# Fitting an antibody to a lumazine-binding protein

How can one antibody satisfy a surface where aromatic side chains lie among acidic and basic ones? Covering nonpolar groups is generally favourable, but a charge taken out of water needs a new partner. That is the problem posed by this target, a lumazine-binding protein from Flavobacteriaceae.

Target sequence: MQRITIDATGKASIREQDFDEFLKALVSIPKTVTFKETIKSYSIQIDGPMANVWTPYEFSRDGKVDHCGVNSFQLFKDGENWKIIYIIDTGLKDGCARGEN

Starting antibody Fv: VH: DVQLQESGPSLVKPSQTLSLTCSVTGDSVYSNNWSWIRKFPGNRLEYMGYVGFRGFIYYNPSLKSRISITRDTSKNQYYLDLNSVTTEDTATYYCANMTLEYWGQGTLVTVSA VL: DIVLTQSPATLSVTPGNSVSLSCRASQSVKKYLHWYQQKSHESPRLLIKAATELLSGIPSRFSGSGSGTDFTLSINSVETEDFGMYFCQQIDSSPDTFGGGTKLEIK

A model of the two together, with the target as the first chain:
Amino acid sequence: MQRITIDATGKASIREQDFDEFLKALVSIPKTVTFKETIKSYSIQIDGPMANVWTPYEFSRDGKVDHCGVNSFQLFKDGENWKIIYIIDTGLKDGCARGEN
Amino acid sequence: DVQLQESGPSLVKPSQTLSLTCSVTGDSVYSNNWSWIRKFPGNRLEYMGYVGFRGFIYYNPSLKSRISITRDTSKNQYYLDLNSVTTEDTATYYCANMTLEYWGQGTLVTVSA
Amino acid sequence: DIVLTQSPATLSVTPGNSVSLSCRASQSVKKYLHWYQQKSHESPRLLIKAATELLSGIPSRFSGSGSGTDFTLSINSVETEDFGMYFCQQIDSSPDTFGGGTKLEIK
Repeated sequence: MQRITIDATGKASIREQDFDEFLKALVSIPKTVTFKETIKSYSIQIDGPMANVWTPYEFSRDGKVDHCGVNSFQLFKDGENWKIIYIIDTGLKDGCARGEN
Repeated sequence: DVQLQESGPSLVKPSQTLSLTCSVTGDSVYSNNWSWIRKFPGNRLEYMGYVGFRGFIYYNPSLKSRISITRDTSKNQYYLDLNSVTTEDTATYYCANMTLEYWGQGTLVTVSA
Repeated sequence: DIVLTQSPATLSVTPGNSVSLSCRASQSVKKYLHWYQQKSHESPRLLIKAATELLSGIPSRFSGSGSGTDFTLSINSVETEDFGMYFCQQIDSSPDTFGGGTKLEIK
């Protein structure tokens, strides 16, 4: 999977991340950690065995939104199951939706 | 139980890179968000930055051009690199989880000629 | 950056008496203020989250109050193990910032 990062000058770049290691991390999150990813919406397009999903998200630490962004998923229908074949996302510390005060 | 331990040099010369390692036990370095904090002489604490389990990285703007935080899953470690140090970077450095519930013991790094 | 001002800088107390430590923010941090204890030769220890939430394993003589810009850590009937430094931290606005600390010492 990949992440789009934006530097202080507004330039975007791509960082690589191992997809299998990311999935292993998700299933091993300890109960003592208080963080949460919230999916705000889903936009889905399907063409036969191919799909893409656009999901705005927020990441929270101790009930406070820490950063936000969008996940872009590419999926392949392998038999009866949809499989994620690619993920790219963005992450933004500032400019998240104004929520609760 | 999660345990964190800092390791690295206790003395670094000005203009060099300060490099520290945090060894994590009781948790996977990939499954949590991990931070570095430092405490200056005079009891001033500074949140330096973190690396998230999804790979999101945050650096305190005061350090952005000099700081790097990285991970190595095969060793279950994460790292601090602070470039171009001065005597003002003399501090006790702590590794911790992002929410600061688990702290390492801290390591004093002195920057001196 | 949000400045957190802790007062007093040093507080001398006889064990058994109660104390209150102040943390004032330069702008509202809502409830997003944490309290830490650091004893000599130890790492900081999180006591209270979100102004009022006492962590598991922390003695009930500790309590937190306040919101917005004015926050208080109270210790009812101070014990000898309570002496040390106390820090507040805000997480409402990046960068996270800490107060300068209050030293609690034996009178």

All structures and binding outcomes here are computational estimates, and none has been measured. Binder residues are marked HC (heavy chain) or LC (light chain), and unmarked residues belong to the target. Numbering runs sequentially along each chain. The template is the best design so far.

## Design 1

What would you expect from HC S31A, HC Y50K and LC D92A, in CDR-H1, CDR-H2 and CDR-L3? The starting antibody cannot be placed reliably on the target, so its contacts are unknown.

Result: Expect weaker binding, likely. This variant has no dependable placement either, so contacts cannot explain the decline. The template stays.

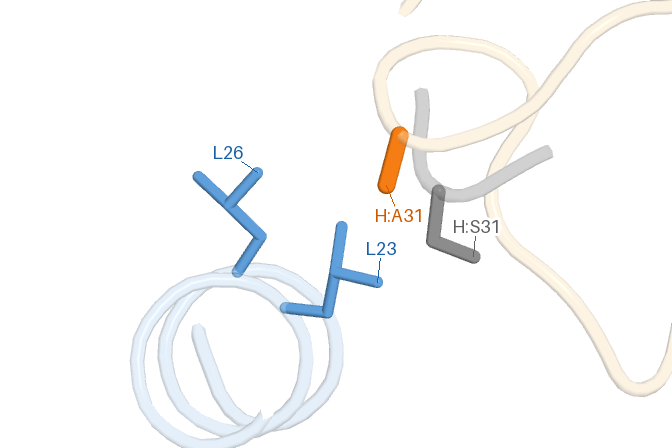
HC S31A near Leu23 and Leu26, with the old binder laid onto the new pose (old side chain gray, new orange, target residues blue). Dashes in these pictures mark polar contacts in a single prediction; some don't hold up in repeat predictions, and the text doesn't count them.

## Design 2

How would you characterise the impact of HC S31A, HC M98W (CDR-H3) and LC K30L (CDR-L1) on the bound state? Again, the original contacts are unknown.

Result: The modelled bound state is stabilised, and a defined pose emerges. HC Trp98 lies against Phe35, Phe59, Ser60, Arg61 and Asp66. HC Ala31 only grazes the target, and LC Leu30 makes no consistent contact. The broad indole plausibly provides an anchor, although its effect is not isolated. All three substitutions enter the template.

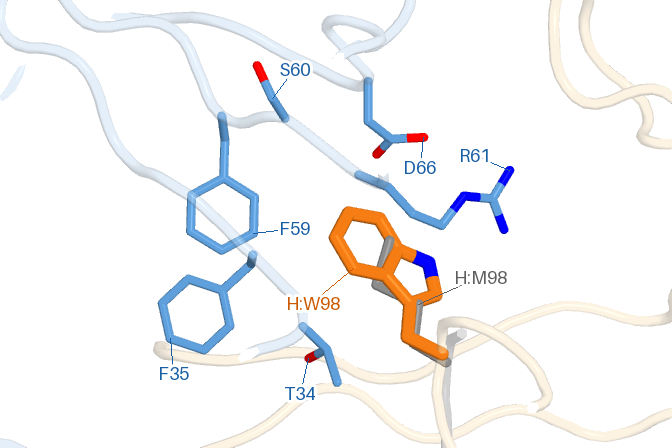
HC M98W among Phe35, Phe59, Ser60, Arg61 and Asp66.

## Design 3

Imagine a binder that differs from the template only by HC F53Y. How would its affinity compare? HC Phe53, in CDR-H2, touches Ala25, Phe35 and Phe59.

Result: Predicted affinity is comparable. Tyrosine keeps both aromatic partners but loses Ala25, and its hydroxyl apparently adds nothing on this nonpolar patch. The template keeps phenylalanine.

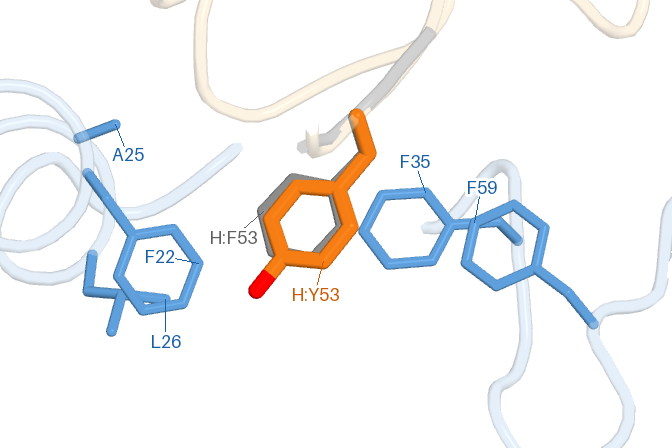
HC F53Y beside Ala25, Phe35 and Phe59.

## Design 4

What consequence do HC Y30I, A31S and N33F have for binding? In CDR-H1, HC Tyr30 rests on Glu21, HC Ala31 brushes residues including Ser28 and Pro30, and HC Asn33 just reaches Phe35 and Phe59.

Result: Predicted binding becomes much stronger. HC Ile30 spans Glu21, Lys24 and Ala25, HC Ser31 hydrogen-bonds to Ser28, and HC Phe33 settles against Phe35, Phe59 and His67. Nearby, HC Asp27 gains a hydrogen bond to the Thr32 backbone. Better nonpolar coverage probably helps, but the credit cannot be divided. All three are carried forward.

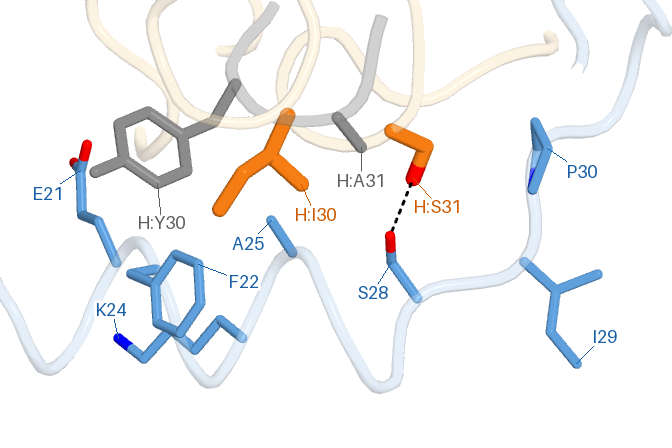
HC Y30I and A31S alongside Glu21, Lys24, Ala25, Ser28 and Pro30.

## Design 5

How does a variant with HC F53M, HC I57Y and LC S28W compare with the template in affinity? HC Phe53 covers Ala25, Phe35 and Phe59, HC Ile57 skims Arg15, and the LC Ser28 backbone hydrogen-bonds to Arg98.

Result: It is predicted to fall short. Methionine loses Ala25, tyrosine still only skims Arg15, and tryptophan finds no lasting partner. The added bulk seems to offer little in return, and the template stays.

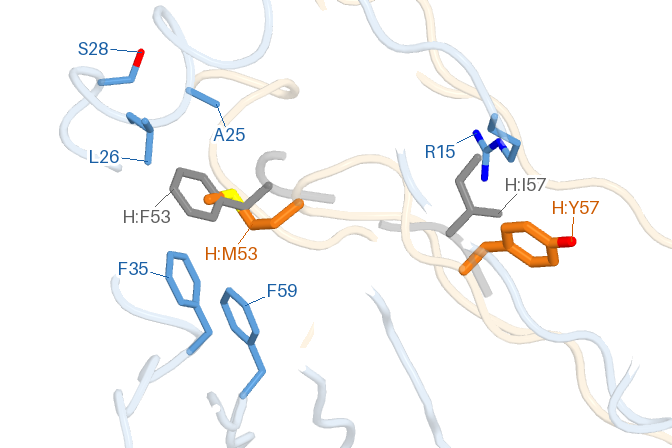
HC F53M and I57Y with Arg15, Ala25, Phe35 and Phe59.

## Design 6

Are HC Y50L, T99Y and Y102T deleterious to binding? HC Tyr50 hydrogen-bonds to Asp66 and His67. In CDR-H3, HC Thr99 contacts Thr34 and Asp62, and HC Tyr102 contacts Thr32.

Result: Yes, severely so in the prediction, and no reliable pose remains. Leucine cannot supply tyrosine's hydrogen bonds, and a ring at HC position 99 may crowd its neighbours. None is kept.

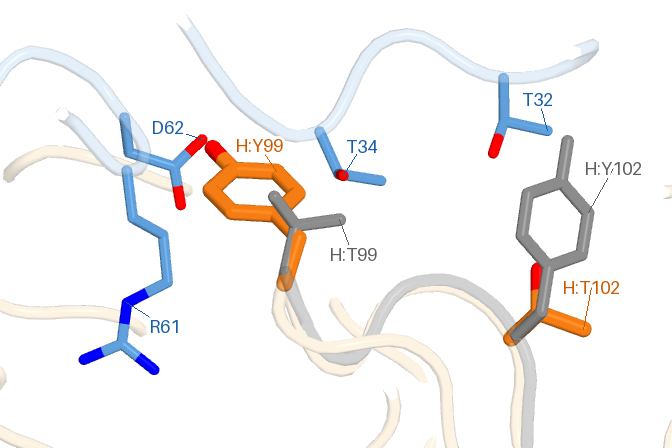
HC T99Y and Y102T laid onto the template's pose, near Thr32, Thr34, Arg61 and Asp62.

## Design 7

What would you expect from HC D27Q, I57L and Y58F? HC Asp27 hydrogen-bonds to the backbone of Lys31 and Thr32 and to the Thr32 side chain. HC Ile57 grazes Arg15, and HC Tyr58 leans on Lys93.

Result: Expect weaker binding, probably. HC Gln27 touches Pro30 but loses those hydrogen bonds, while the other two positions keep their contacts. This suggests that the short carboxylate suits the target loop better. The template stays.

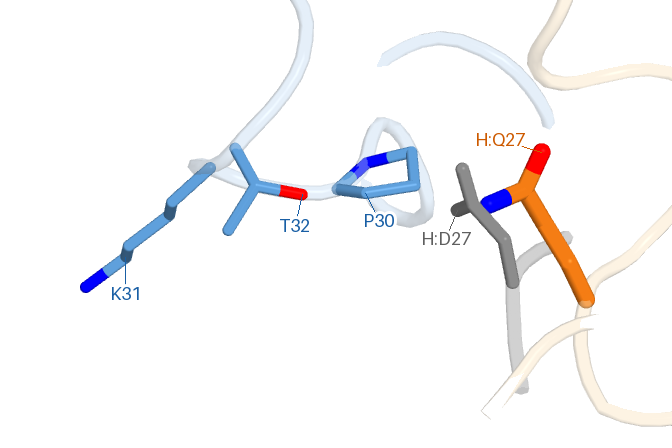
HC D27Q beside Pro30, Lys31 and Thr32.

## Design 8

How do HC F53Y, HC I57W and LC K49Y affect the bound state? HC Phe53 sits on the aromatic patch and HC Ile57 near Arg15, while framework residue LC Lys49 forms a salt bridge with Asp62.

Result: The computed bound state is greatly destabilised, with no trustworthy placement. HC F53Y alone is neutral in an earlier template, so suspicion falls on the lost salt bridge or the bulky tryptophan. The template is unchanged.

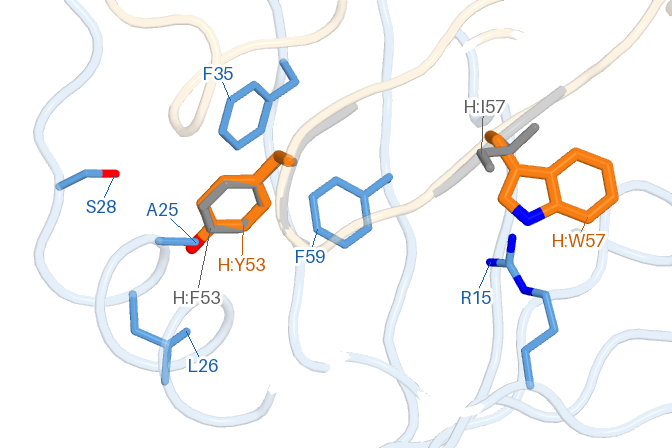
HC F53Y and I57W laid onto the template's pose, near Arg15, Ala25, Phe35 and Phe59.

## Design 9

Imagine the template with HC N32G, F56G and W98Y. How would its affinity compare? HC Asn32 hydrogen-bonds to Thr32 and Thr34. HC Phe56 contacts Arg3, Tyr57, Phe59 and His67, and HC Trp98 contacts Thr34, Phe35, Ser60, Arg61 and Asp66.

Result: Predicted affinity is far lower, and the pose becomes uncertain. Two glycines and a smaller ring probably remove packing and loosen the loops. None is adopted.

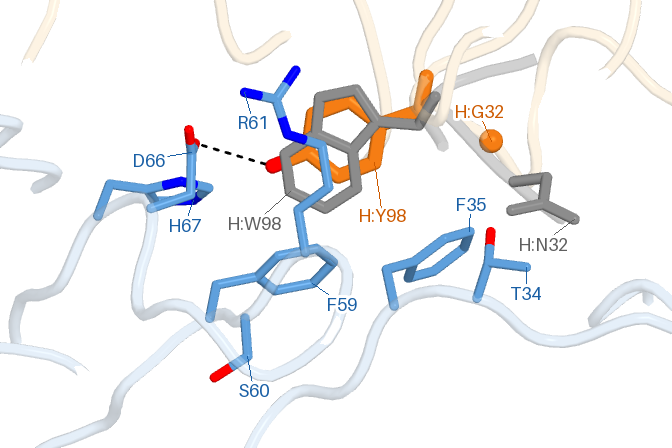
HC W98Y and N32G with Thr34, Phe35, Arg61 and Asp66.

## Design 10

What consequence do HC S31A, W98F and T99S have for binding? HC Ser31 hydrogen-bonds to Ser28, HC Trp98 has partners including Phe35, Ser60 and Arg61, and HC Thr99 meets Thr34 and Asp62.

Result: Modelled binding becomes weaker. Alanine loses the hydrogen bond, phenylalanine loses Ser60, and serine makes only glancing contacts. Each side chain is trimmed, so small losses may add up. The template stays.

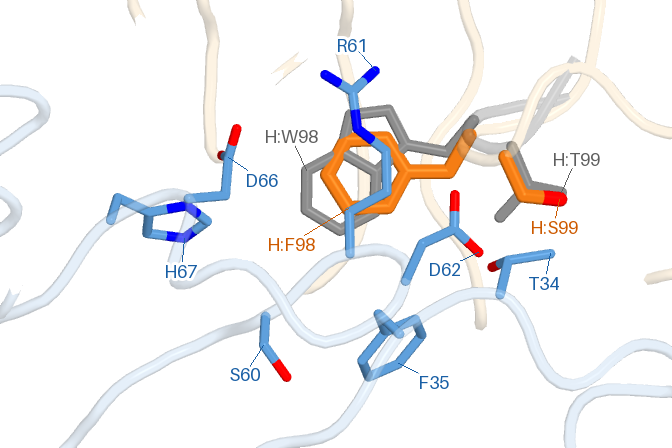
HC W98F and T99S among Thr34, Phe35, Ser60, Arg61 and Asp62.

## Design 11

How does a variant with HC R54Q, LC Y32K and LC K49H compare with the template? HC Arg54 forms salt bridges with Glu37 and Asp89, LC Tyr32 lies along Gly63, Lys64 and Gly99, and LC Lys49 pairs with Asp62.

Result: Its predicted affinity falls far short, and it cannot be positioned with confidence. Likely causes are the loss of charged partners for the target's acids and a new positive charge near Lys64. Nothing is carried forward.

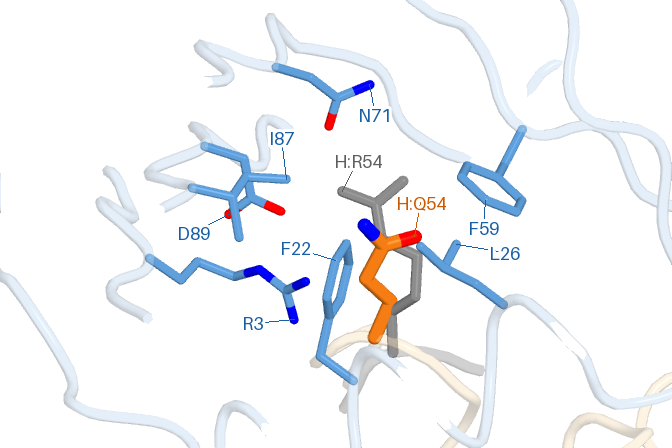
HC R54Q laid onto the template's pose, near Arg3, Phe22, Asn71 and Asp89.

## Design 12

Are HC S31I, LC I91N and LC S94W deleterious? HC Ser31 meets Ser28 and Pro30. In CDR-L3, LC Ile91 rests on Arg61 and LC Ser94 hydrogen-bonds to Lys93.

Result: Yes, they are predicted to be highly deleterious. HC Ile31 touches Ser28 and Ile29, the LC Asn91 backbone bonds to Lys64, and LC Trp94 lies on Lys93. However, the pose shifts and HC Asp27 loses Lys31. Bulk replacing the serines may displace the antibody. The template stays.

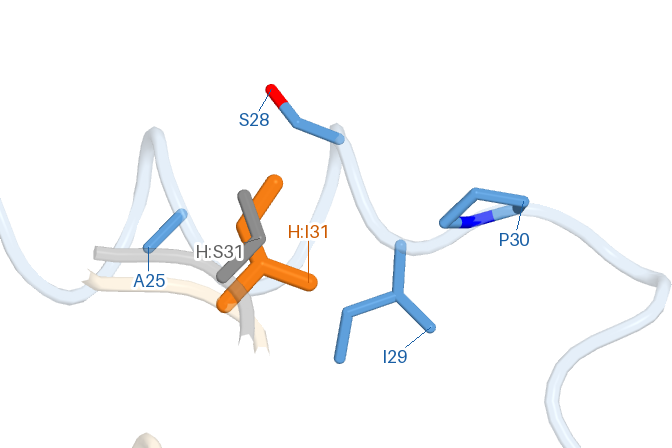
HC S31I near Ser28, Ile29 and Pro30, with the old binder laid onto the new pose.

## Design 13

What would you expect from HC I30D, R54N and F56H? HC Ile30 covers Glu21, Lys24 and Ala25 on a helix, HC Arg54 pairs with Glu37 and Asp89, and HC Phe56 meets Arg3, Tyr57, Phe59 and His67.

Result: Expect much weaker binding. Aspartate scarcely reaches Ala25 and may be repelled by Glu21. Asparagine bonds to His67 but forms no salt bridges, and histidine retains only His67. Both packing and charge pairing appear to suffer, and none is kept.

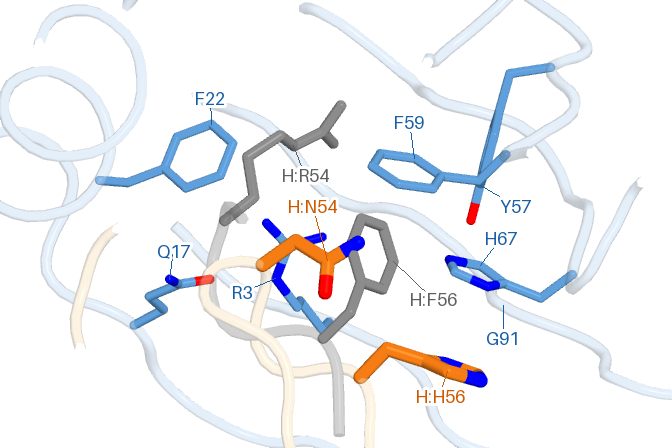
HC R54N and F56H with Arg3, Phe22, Tyr57, Phe59 and His67.

## Design 14

How would you characterise the impact of HC N32G, F53Y and F56G? HC Asn32 bonds to Thr32 and Thr34, while both phenylalanines contact the aromatic surface around Phe59.

Result: The modelled bound state is strongly destabilised. HC Tyr53 preserves its position's contacts, but the glycines only brush Phe35 and Arg3. With HC Trp98 intact here, the two deleted side chains are the likely cause. The template stays.

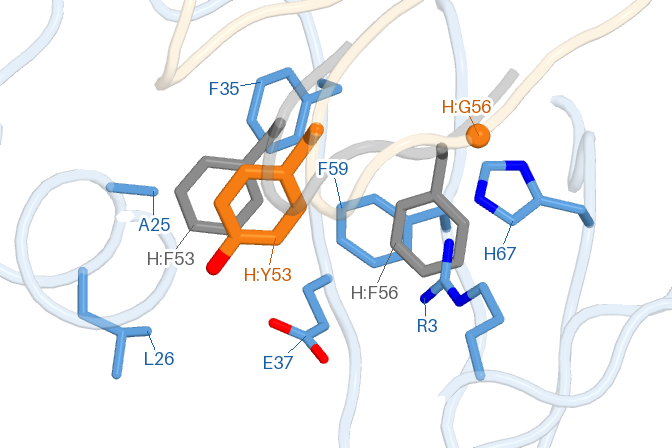
HC F53Y and F56G near Arg3, Ala25, Phe35, Phe59 and His67.

## Design 15

Imagine changing only HC R54K. How would affinity compare? Besides pairing with Glu37 and Asp89, HC Arg54 touches Phe22, hydrogen-bonds to Asn71 and holds its charge close to Arg3.

Result: Predicted affinity is higher. Lysine keeps Glu37, Phe22 and a backbone hydrogen bond to Arg3, and adds packing against Phe59. The Asp89 and Asn71 contacts disappear, as do some hydrogen bonds elsewhere, including that from HC Ser31 to Ser28. Less repulsion from Arg3 and the added packing may outweigh these losses. This becomes the template.

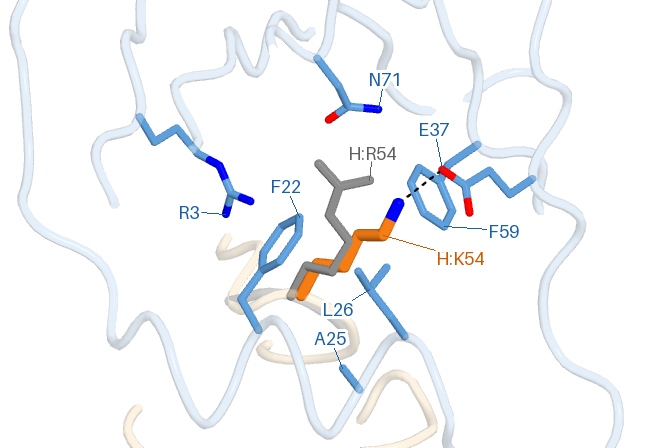
HC R54K among Arg3, Phe22, Glu37, Phe59 and Asn71.

## Design 16

What consequence do HC G26N, F33R and Y50N have for binding? HC Gly26 grazes Lys31, HC Phe33 covers Phe35, Phe59 and His67, and HC Tyr50 bonds to Asp66 and His67.

Result: Predicted binding becomes far weaker, leaving no credible pose. Arginine probably brings an unpaired charge to the aromatic patch, and asparagine may be too short to replace tyrosine. The template stays.

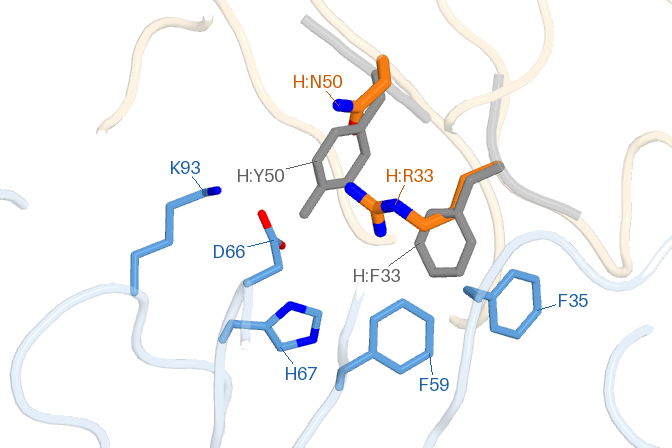
HC F33R and Y50N with Phe35, Phe59, Asp66 and His67.

## What the target wants

Design 15 is the best overall, carrying HC Y30I, N33F, R54K and M98W, plus LC K30L. Its predicted binding is far better than the starting antibody's, although confidence in its interface is only moderate.

Final sequence: VH: DVQLQESGPSLVKPSQTLSLTCSVTGDSVISNFWSWIRKFPGNRLEYMGYVGFKGFIYYNPSLKSRISITRDTSKNQYYLDLNSVTTEDTATYYCANWTLEYWGQGTLVTVSA VL: DIVLTQSPATLSVTPGNSVSLSCRASQSVLKYLHWYQQKSHESPRLLIKAATELLSGIPSRFSGSGSGTDFTLSINSVETEDFGMYFCQQIDSSPDTFGGGTKLEIK

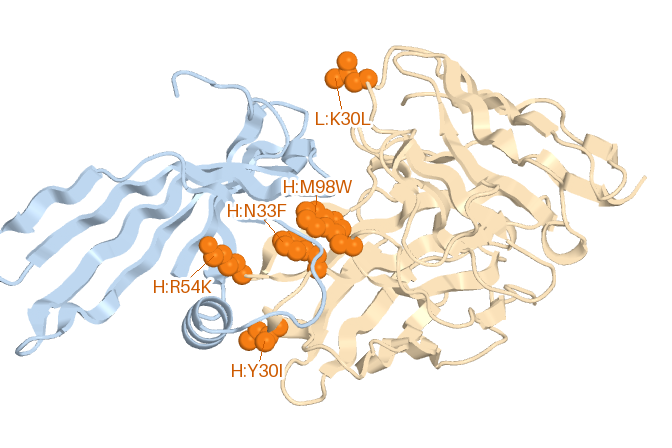
The final complex, with the target pale blue, the binder pale orange and side chains that differ from the start as orange spheres.

The predictions favour an aromatic core around Phe35, Phe59 and His67, built from HC Phe33, Phe53, Phe56 and Trp98, with nonpolar HC Ile30 on the neighbouring helix. Around it they favour hydrogen-bonding side chains: HC Asp27 and HC Asn32 for the loop from Lys31 to Thr34, and HC Tyr50 for Asp66 and His67. Positive charges meet the acids, with LC Lys49 at Asp62 and HC Lys54 at Glu37.

They disfavour shrinking the core rings, adding charge to the aromatic patch, removing salt bridges to Glu37 and Asp62, and putting bulk at HC Ser31, HC Thr99 or LC Ser94. Most of these lessons are inferred from grouped substitutions. Only the preference for lysine over arginine at HC position 54 and the tolerance of tyrosine at HC position 53 rest on single changes.